The target is a heavy metal sensor signal transduction histidine kinase from Thermodesulfovibrio: MKKLIIKWQRLVQNNTTCPRCADTGLEIEKAYIKLKESLKHFNIEVLLEKHELTETEFNKNPLISNLILINDKPLEAWISAETGQSKCCSVCGDEECRTIQFRGNIYEAIPENLIIKASLIAASELIPIDKKSSILTIKNFK

The starting binder is a nanobody: QVQLVESGGGLVQVGGSLRLSCVVSGSYPDDSWMGWYRQAPGKRREMVADIVNGKWPLYAGSVKGRFTISRDNAKKTSYLQMNNVKPEDTGVYYCRLLYDDNYWGQGTQVTVSS

Structure prediction before any mutation:
Amino acid sequence: MKKLIIKWQRLVQNNTTCPRCADTGLEIEKAYIKLKESLKHFNIEVLLEKHELTETEFNKNPLISNLILINDKPLEAWISAETGQSKCCSVCGDEECRTIQFRGNIYEAIPENLIIKASLIAASELIPIDKKSSILTIKNFK
Amino acid sequence: QVQLVESGGGLVQVGGSLRLSCVVSGSYPDDSWMGWYRQAPGKRREMVADIVNGKWPLYAGSVKGRFTISRDNAKKTSYLQMNNVKPEDTGVYYCRLLYDDNYWGQGTQVTVSS
């Protein structure tokens, strides 16, 4: 069975994350439920892995927070989006946090539809194209 | 322990091209994040491009389509190819390596003149 592994990492301090990460958390749960139910029909197991970053890790590179990787490839790379920065909340201090820019829109929280779009593109690479029937022979139908 | 040295900065005309290089001394994993950041006077340092997990380049919206990041692990070098430069690309460009800590170069100045 092929696996589609959705990894989400974000800064968590005292069981609290910033509003954009909290909103992304709700969106990714909705996406995960739909993807798991839909992709099982293609022999694809969907796994959701949540990773909590420490303040030390975040301060080294704030852009590793609110990052979604699908089979180790960033969501932005799957959908050809851009990565940006905007001011964070007080949980993140004075650092700027990750944004996604896609088709002219800037997202601080990553919406369900972008997560699903990236995941379906990734899943398409897991579906076998051909096995033993690599040749479609078209006979005359009468 | 690791040291990063940028080169290739300088004066470039609007619409022109420039290639920055960053040579890393020391040992680091192939799956490190290797990127380029820039800082204009009075502004925060911002991400320009980053190779995530050693494989997938990501770009800021302001440079996508114009700039290309690459790495050559055999030469321990990162490159930033800057094409069709604009005045807003002016700033100090820093190479950054991330794997167990953040490692920064000293920066190289890029000045875009009209």

Residues are numbered sequentially along each chain, not by an antibody scheme. The site combines a nonpolar patch, target L63, I64, L67 and P74, with an exposed strand edge at T83 and charges at K60, E82 and E96. The binder's CDR1 and CDR2 cover the patch, CDR3 meets target K60 and N61, and framework residues reach the two glutamates. All structures and outcomes here are computed predictions, not laboratory measurements. Each candidate is made from, and compared with, the best design so far, called the template.

The first candidate combines V52->P and Y59->F in CDR2 and ranks far worse. Proline still touches target P74, and phenylalanine keeps the backbone hydrogen bond to target T83, so the contacts do not explain the drop. Proline may strain the loop, but the edits are not tested separately.

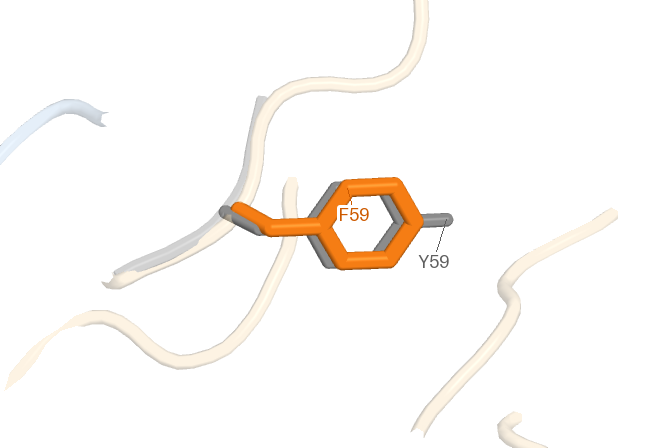
Y59->F, with the old side chain gray and the new one orange; target residues, blue in other close-ups, are too distant to be drawn. These views use one predicted model apiece and draw its polar contacts as dashes; some don't hold up in repeat predictions, and the text doesn't count them.

Pairing V52->T with L98->I in CDR3 is predicted to impair binding. The new side chains keep their respective partners, target P74 and N61, and binder R96 gains a hydrogen bond to the backbone of target K60. No lost contact accounts for the result, though a hydroxyl may sit poorly against a nonpolar proline ring.

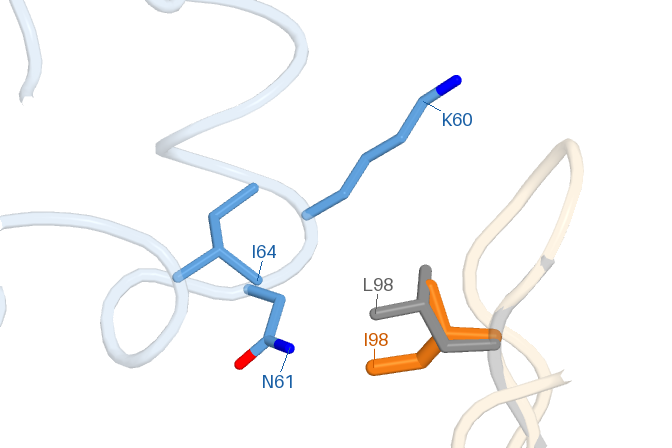
L98->I beside target K60, N61 and I64.

With W56->Y in CDR2 and N102->D in CDR3, the candidate ranks worse. Tyrosine lies against target K73 and P74 as tryptophan does, but offers less surface. Aspartate stays beside target K60 yet loses the hydrogen bond to its backbone, plausibly because it lacks asparagine's donor group. Either edit could be responsible.

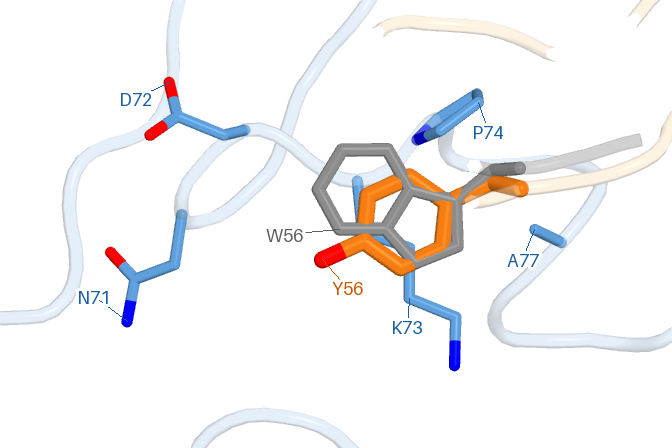
W56->Y beside target D72, K73 and P74.

D50->Q in CDR2 together with L98->D ranks about the same, and the template stays. Position 50 only grazes the target in either form. Aspartate 98 replaces leucine's nonpolar contact with a hydrogen bond to target N61, while binder R96 takes over from binder N102 in bonding to the backbone of target K60. These exchanges may cancel out.

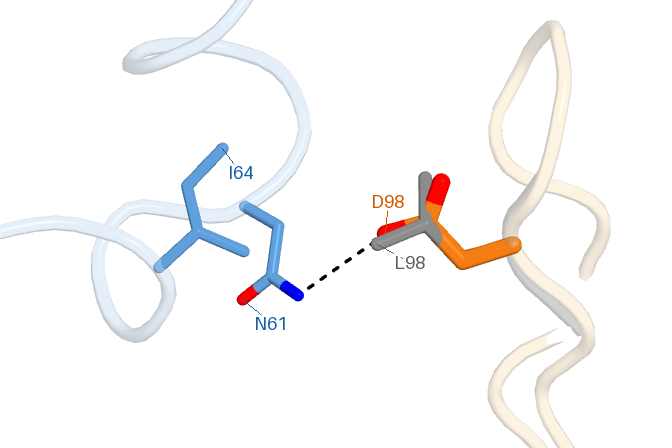
L98->D beside target N61 and I64.

The candidate carrying W33->Y in CDR1 and Y59->S ranks worse. Tryptophan rests on target I64 and L67, whereas tyrosine merely brushes N61. Serine preserves the backbone bond to target T83, but binder K64 loses its salt bridge to target E82. New polar contacts elsewhere, including a salt bridge from binder R44 to target E96, apparently fail to compensate.

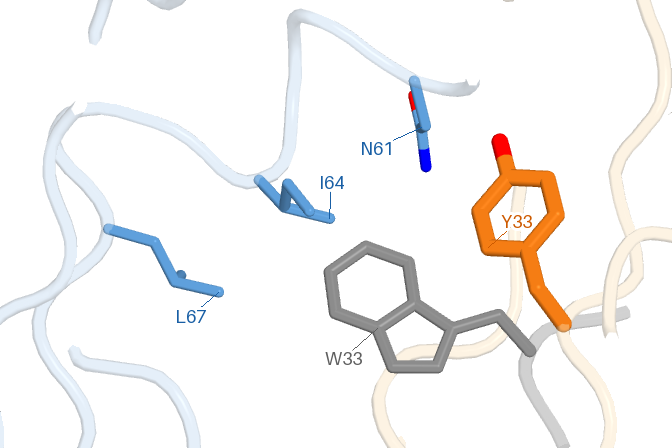
W33->Y beside target N61, I64 and L67.

On its own, D101->L in CDR3 is predicted to impair binding. Aspartate forms a salt bridge with target K60, while leucine, similar in shape but uncharged, hardly reaches that lysine. The missing charge pair is the likely cost.

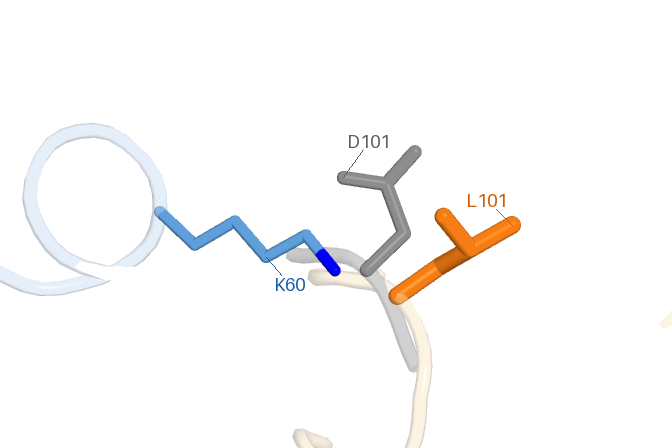
D101->L beside target K60.

The single edit L98->F ranks better and enters the template. Phenylalanine keeps the contact with target N61 and extends to I64, while binder W33 adds target L63. The larger ring probably fills out the nonpolar patch, enough to outweigh the loss of binder M47's backbone bond to target Q85 and of binder N102's close fit against target K60.

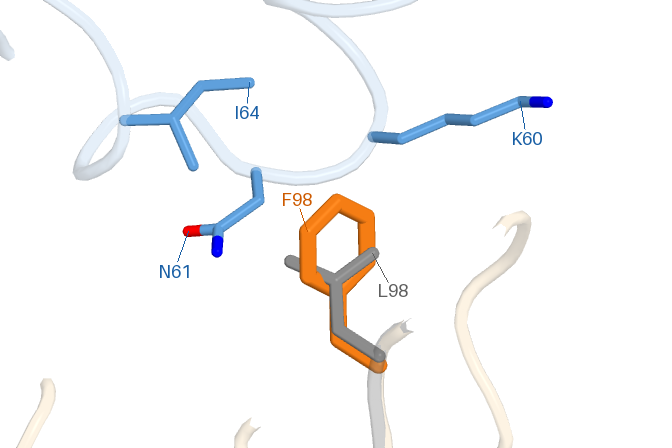
L98->F beside target K60, N61 and I64.

V52->I with D101->I ranks worse. Position 52 still meets target P74, and position 101 has little contact with target K60 in either this template or the candidate. Binder W33 loses target L63, however, and binder D100 loses its backbone bond to target K60. Extra bulk at 52 or the missing charge at 101 might unsettle these neighbors.

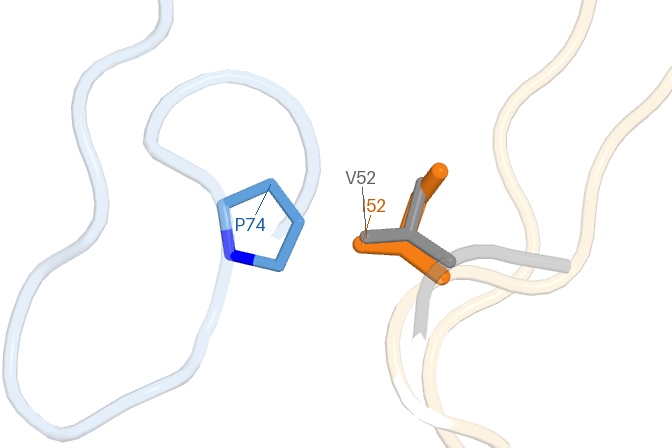
V52->I beside target P74.

Together, W33->F and W56->Y are predicted to impair binding severely. Phenylalanine retains target I64 but gives up L63 and L67. Tyrosine lies along target D72, K73 and P74 without the hydrogen bond that the template's tryptophan makes to the D72 backbone. Aromatic character alone seems insufficient at one or both positions.

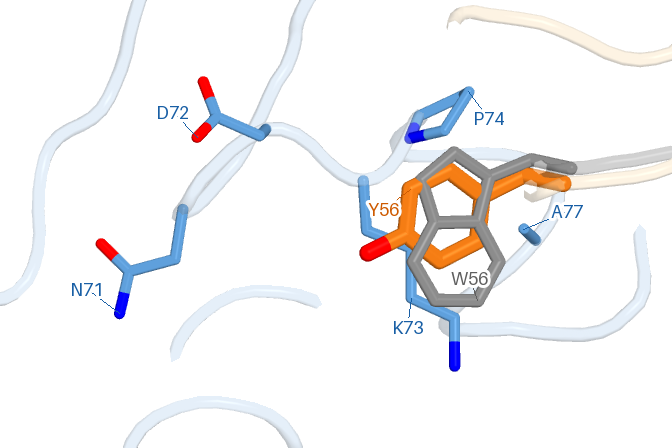
W56->Y with target D72, K73 and P74 nearby.

Y59->H and the CDR3 edit D100->E are predicted to improve binding, and both are carried forward. Each position keeps its backbone hydrogen bond, to target T83 and K60 respectively. Binder M47 recovers its bond to target Q85, while binder K64 loses one to target S80. These contacts neither explain the gain clearly nor single out either edit.

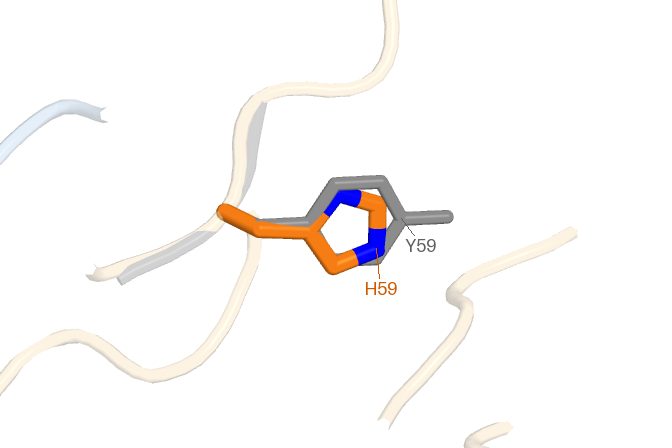
Y59->H, with no target residue near enough to draw.

The candidate with H59->N and, in CDR3, R96->M ranks better and becomes the template. The backbone bond to target T83 persists, and position 96 remains on the fringe of the interface. Binder F98 renews its contact with target I64, while binder W33 loses one with target N61. Removing a positive charge near target K60 may help, though that edit is not isolated.

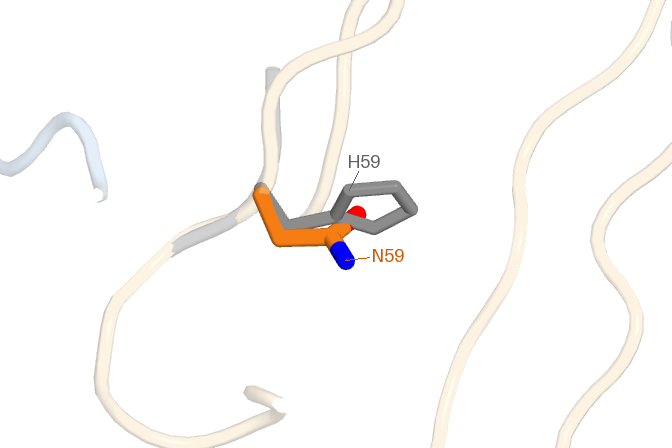
H59->N, with no target residue near enough to draw.

N53->L in CDR2 leaves the ranking essentially unchanged and is not kept. Leucine settles against target L69, which asparagine only skims. The two leucines are chemically well matched, but the added contact appears to contribute little overall.

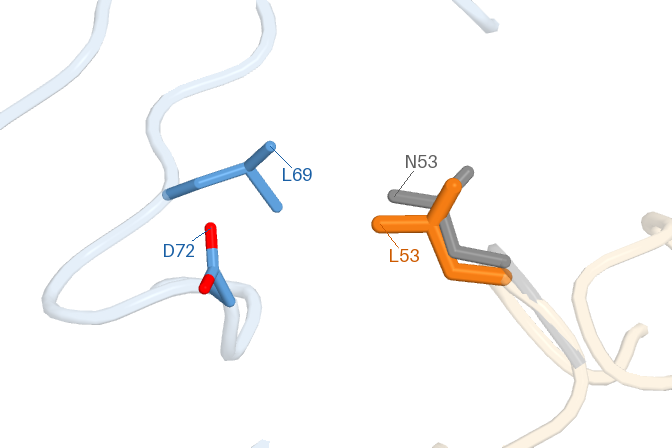
N53->L beside target L69 and D72.

D101->T alone ranks far worse. Threonine touches target K60 but cannot reproduce the salt bridge that aspartate makes in this template. As with leucine earlier, the result suggests that negative charge matters more here than simple contact.

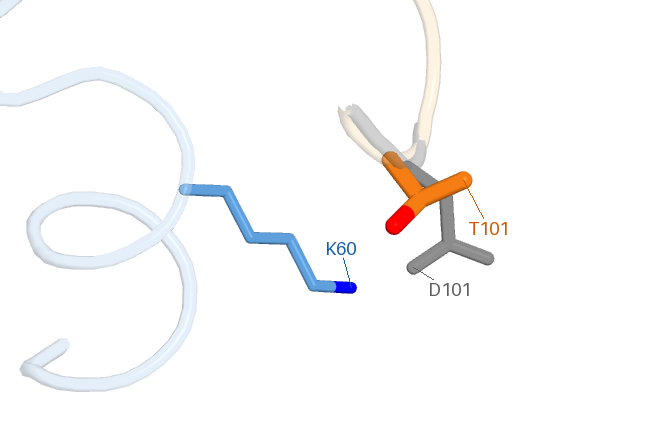
D101->T beside target K60.

Combining L58->F in CDR2 with D101->N is predicted to impair binding greatly. Phenylalanine keeps target P74, E76 and A77 and adds T83. Asparagine reduces the salt bridge with target K60 to a hydrogen bond, and binder R44 loses its salt bridge to target E96. The lost charge at 101 fits the earlier pattern, although the bulkier ring may also contribute.

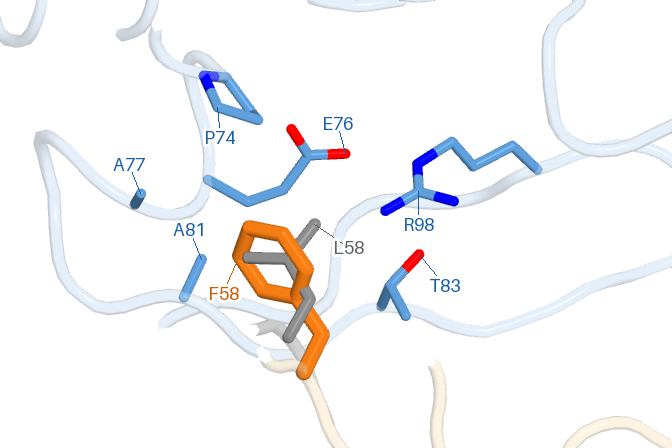
L58->F beside target P74, E76, A77 and T83.

W33->I plus D101->W ranks far worse. Isoleucine makes no stable target contact, abandoning L63, I64 and L67. Tryptophan 101 leans on target T56 and K60 without a charge to pair, and binder F98 loses target K60 and N61. New hydrogen bonds elsewhere seem a poor substitute for these nonpolar and ionic contacts.

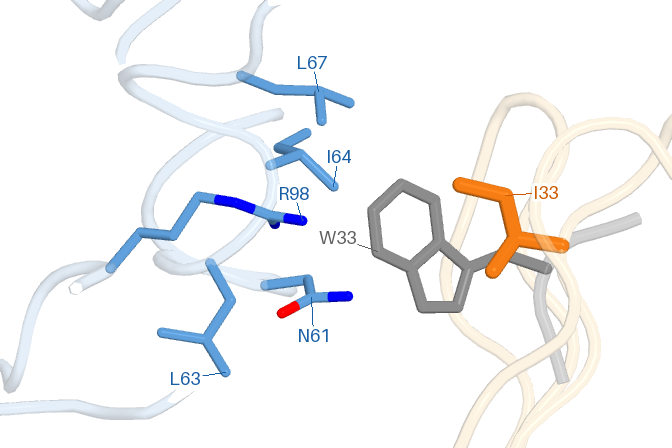
W33->I with target L63, I64 and L67.

With L58->R as its only edit, the candidate ranks far worse. Arginine gains a salt bridge to target E76 but leaves P74 and A77 and brings its charge close to target R98. Repulsion and lost nonpolar contact probably outweigh the new ion pair.

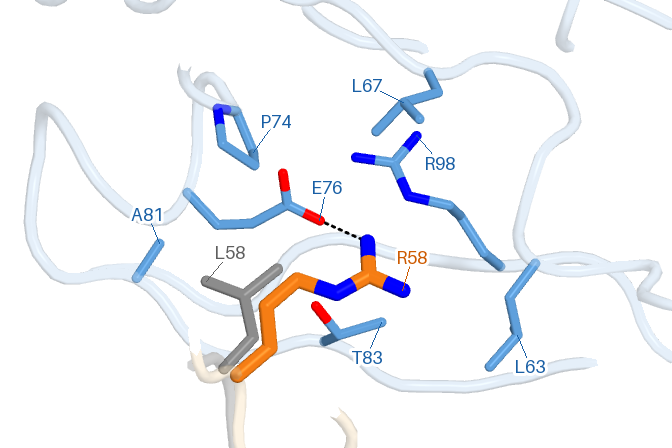
L58->R beside target P74, E76, T83 and R98.

The best design carries Y59->N, R96->M, L98->F and D100->E. It ranks far better than the starting binder, and its interface is predicted with confidence.

Its sequence is: QVQLVESGGGLVQVGGSLRLSCVVSGSYPDDSWMGWYRQAPGKRREMVADIVNGKWPLNAGSVKGRFTISRDNAKKTSYLQMNNVKPEDTGVYYCMLFYEDNYWGQGTQVTVSS

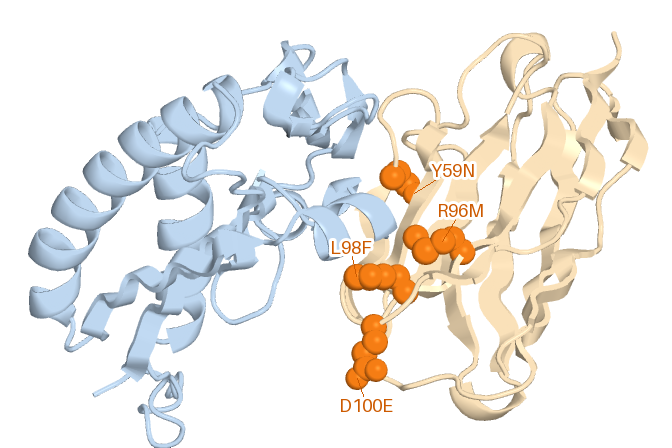
The final complex, with the target pale blue, the binder pale orange and side chains that differ from the start as orange spheres.

Against this target, the predictions favor large aromatic side chains over the nonpolar patch: binder W33 on target L63, I64 and L67, and binder F98 reaching target I64. They also favor aspartate at binder 101, opposite target K60, and leucine at binder 58, against target P74 and A77. Binder V52 and W56 are best retained beside target P74, although that evidence comes only from paired edits.

Binder positions 59 and 100 bond through their backbones, so their side chain needs are less clear; asparagine and glutamate are favored in company with M96. Framework R44 and K64 pair with target E96 and E82, and framework M47 meets target L63 and T83, but alternatives there are untested. The predictions discourage shrinking binder W33, neutralizing binder D101 or placing a positive charge at binder 58, even when the change brings new contacts.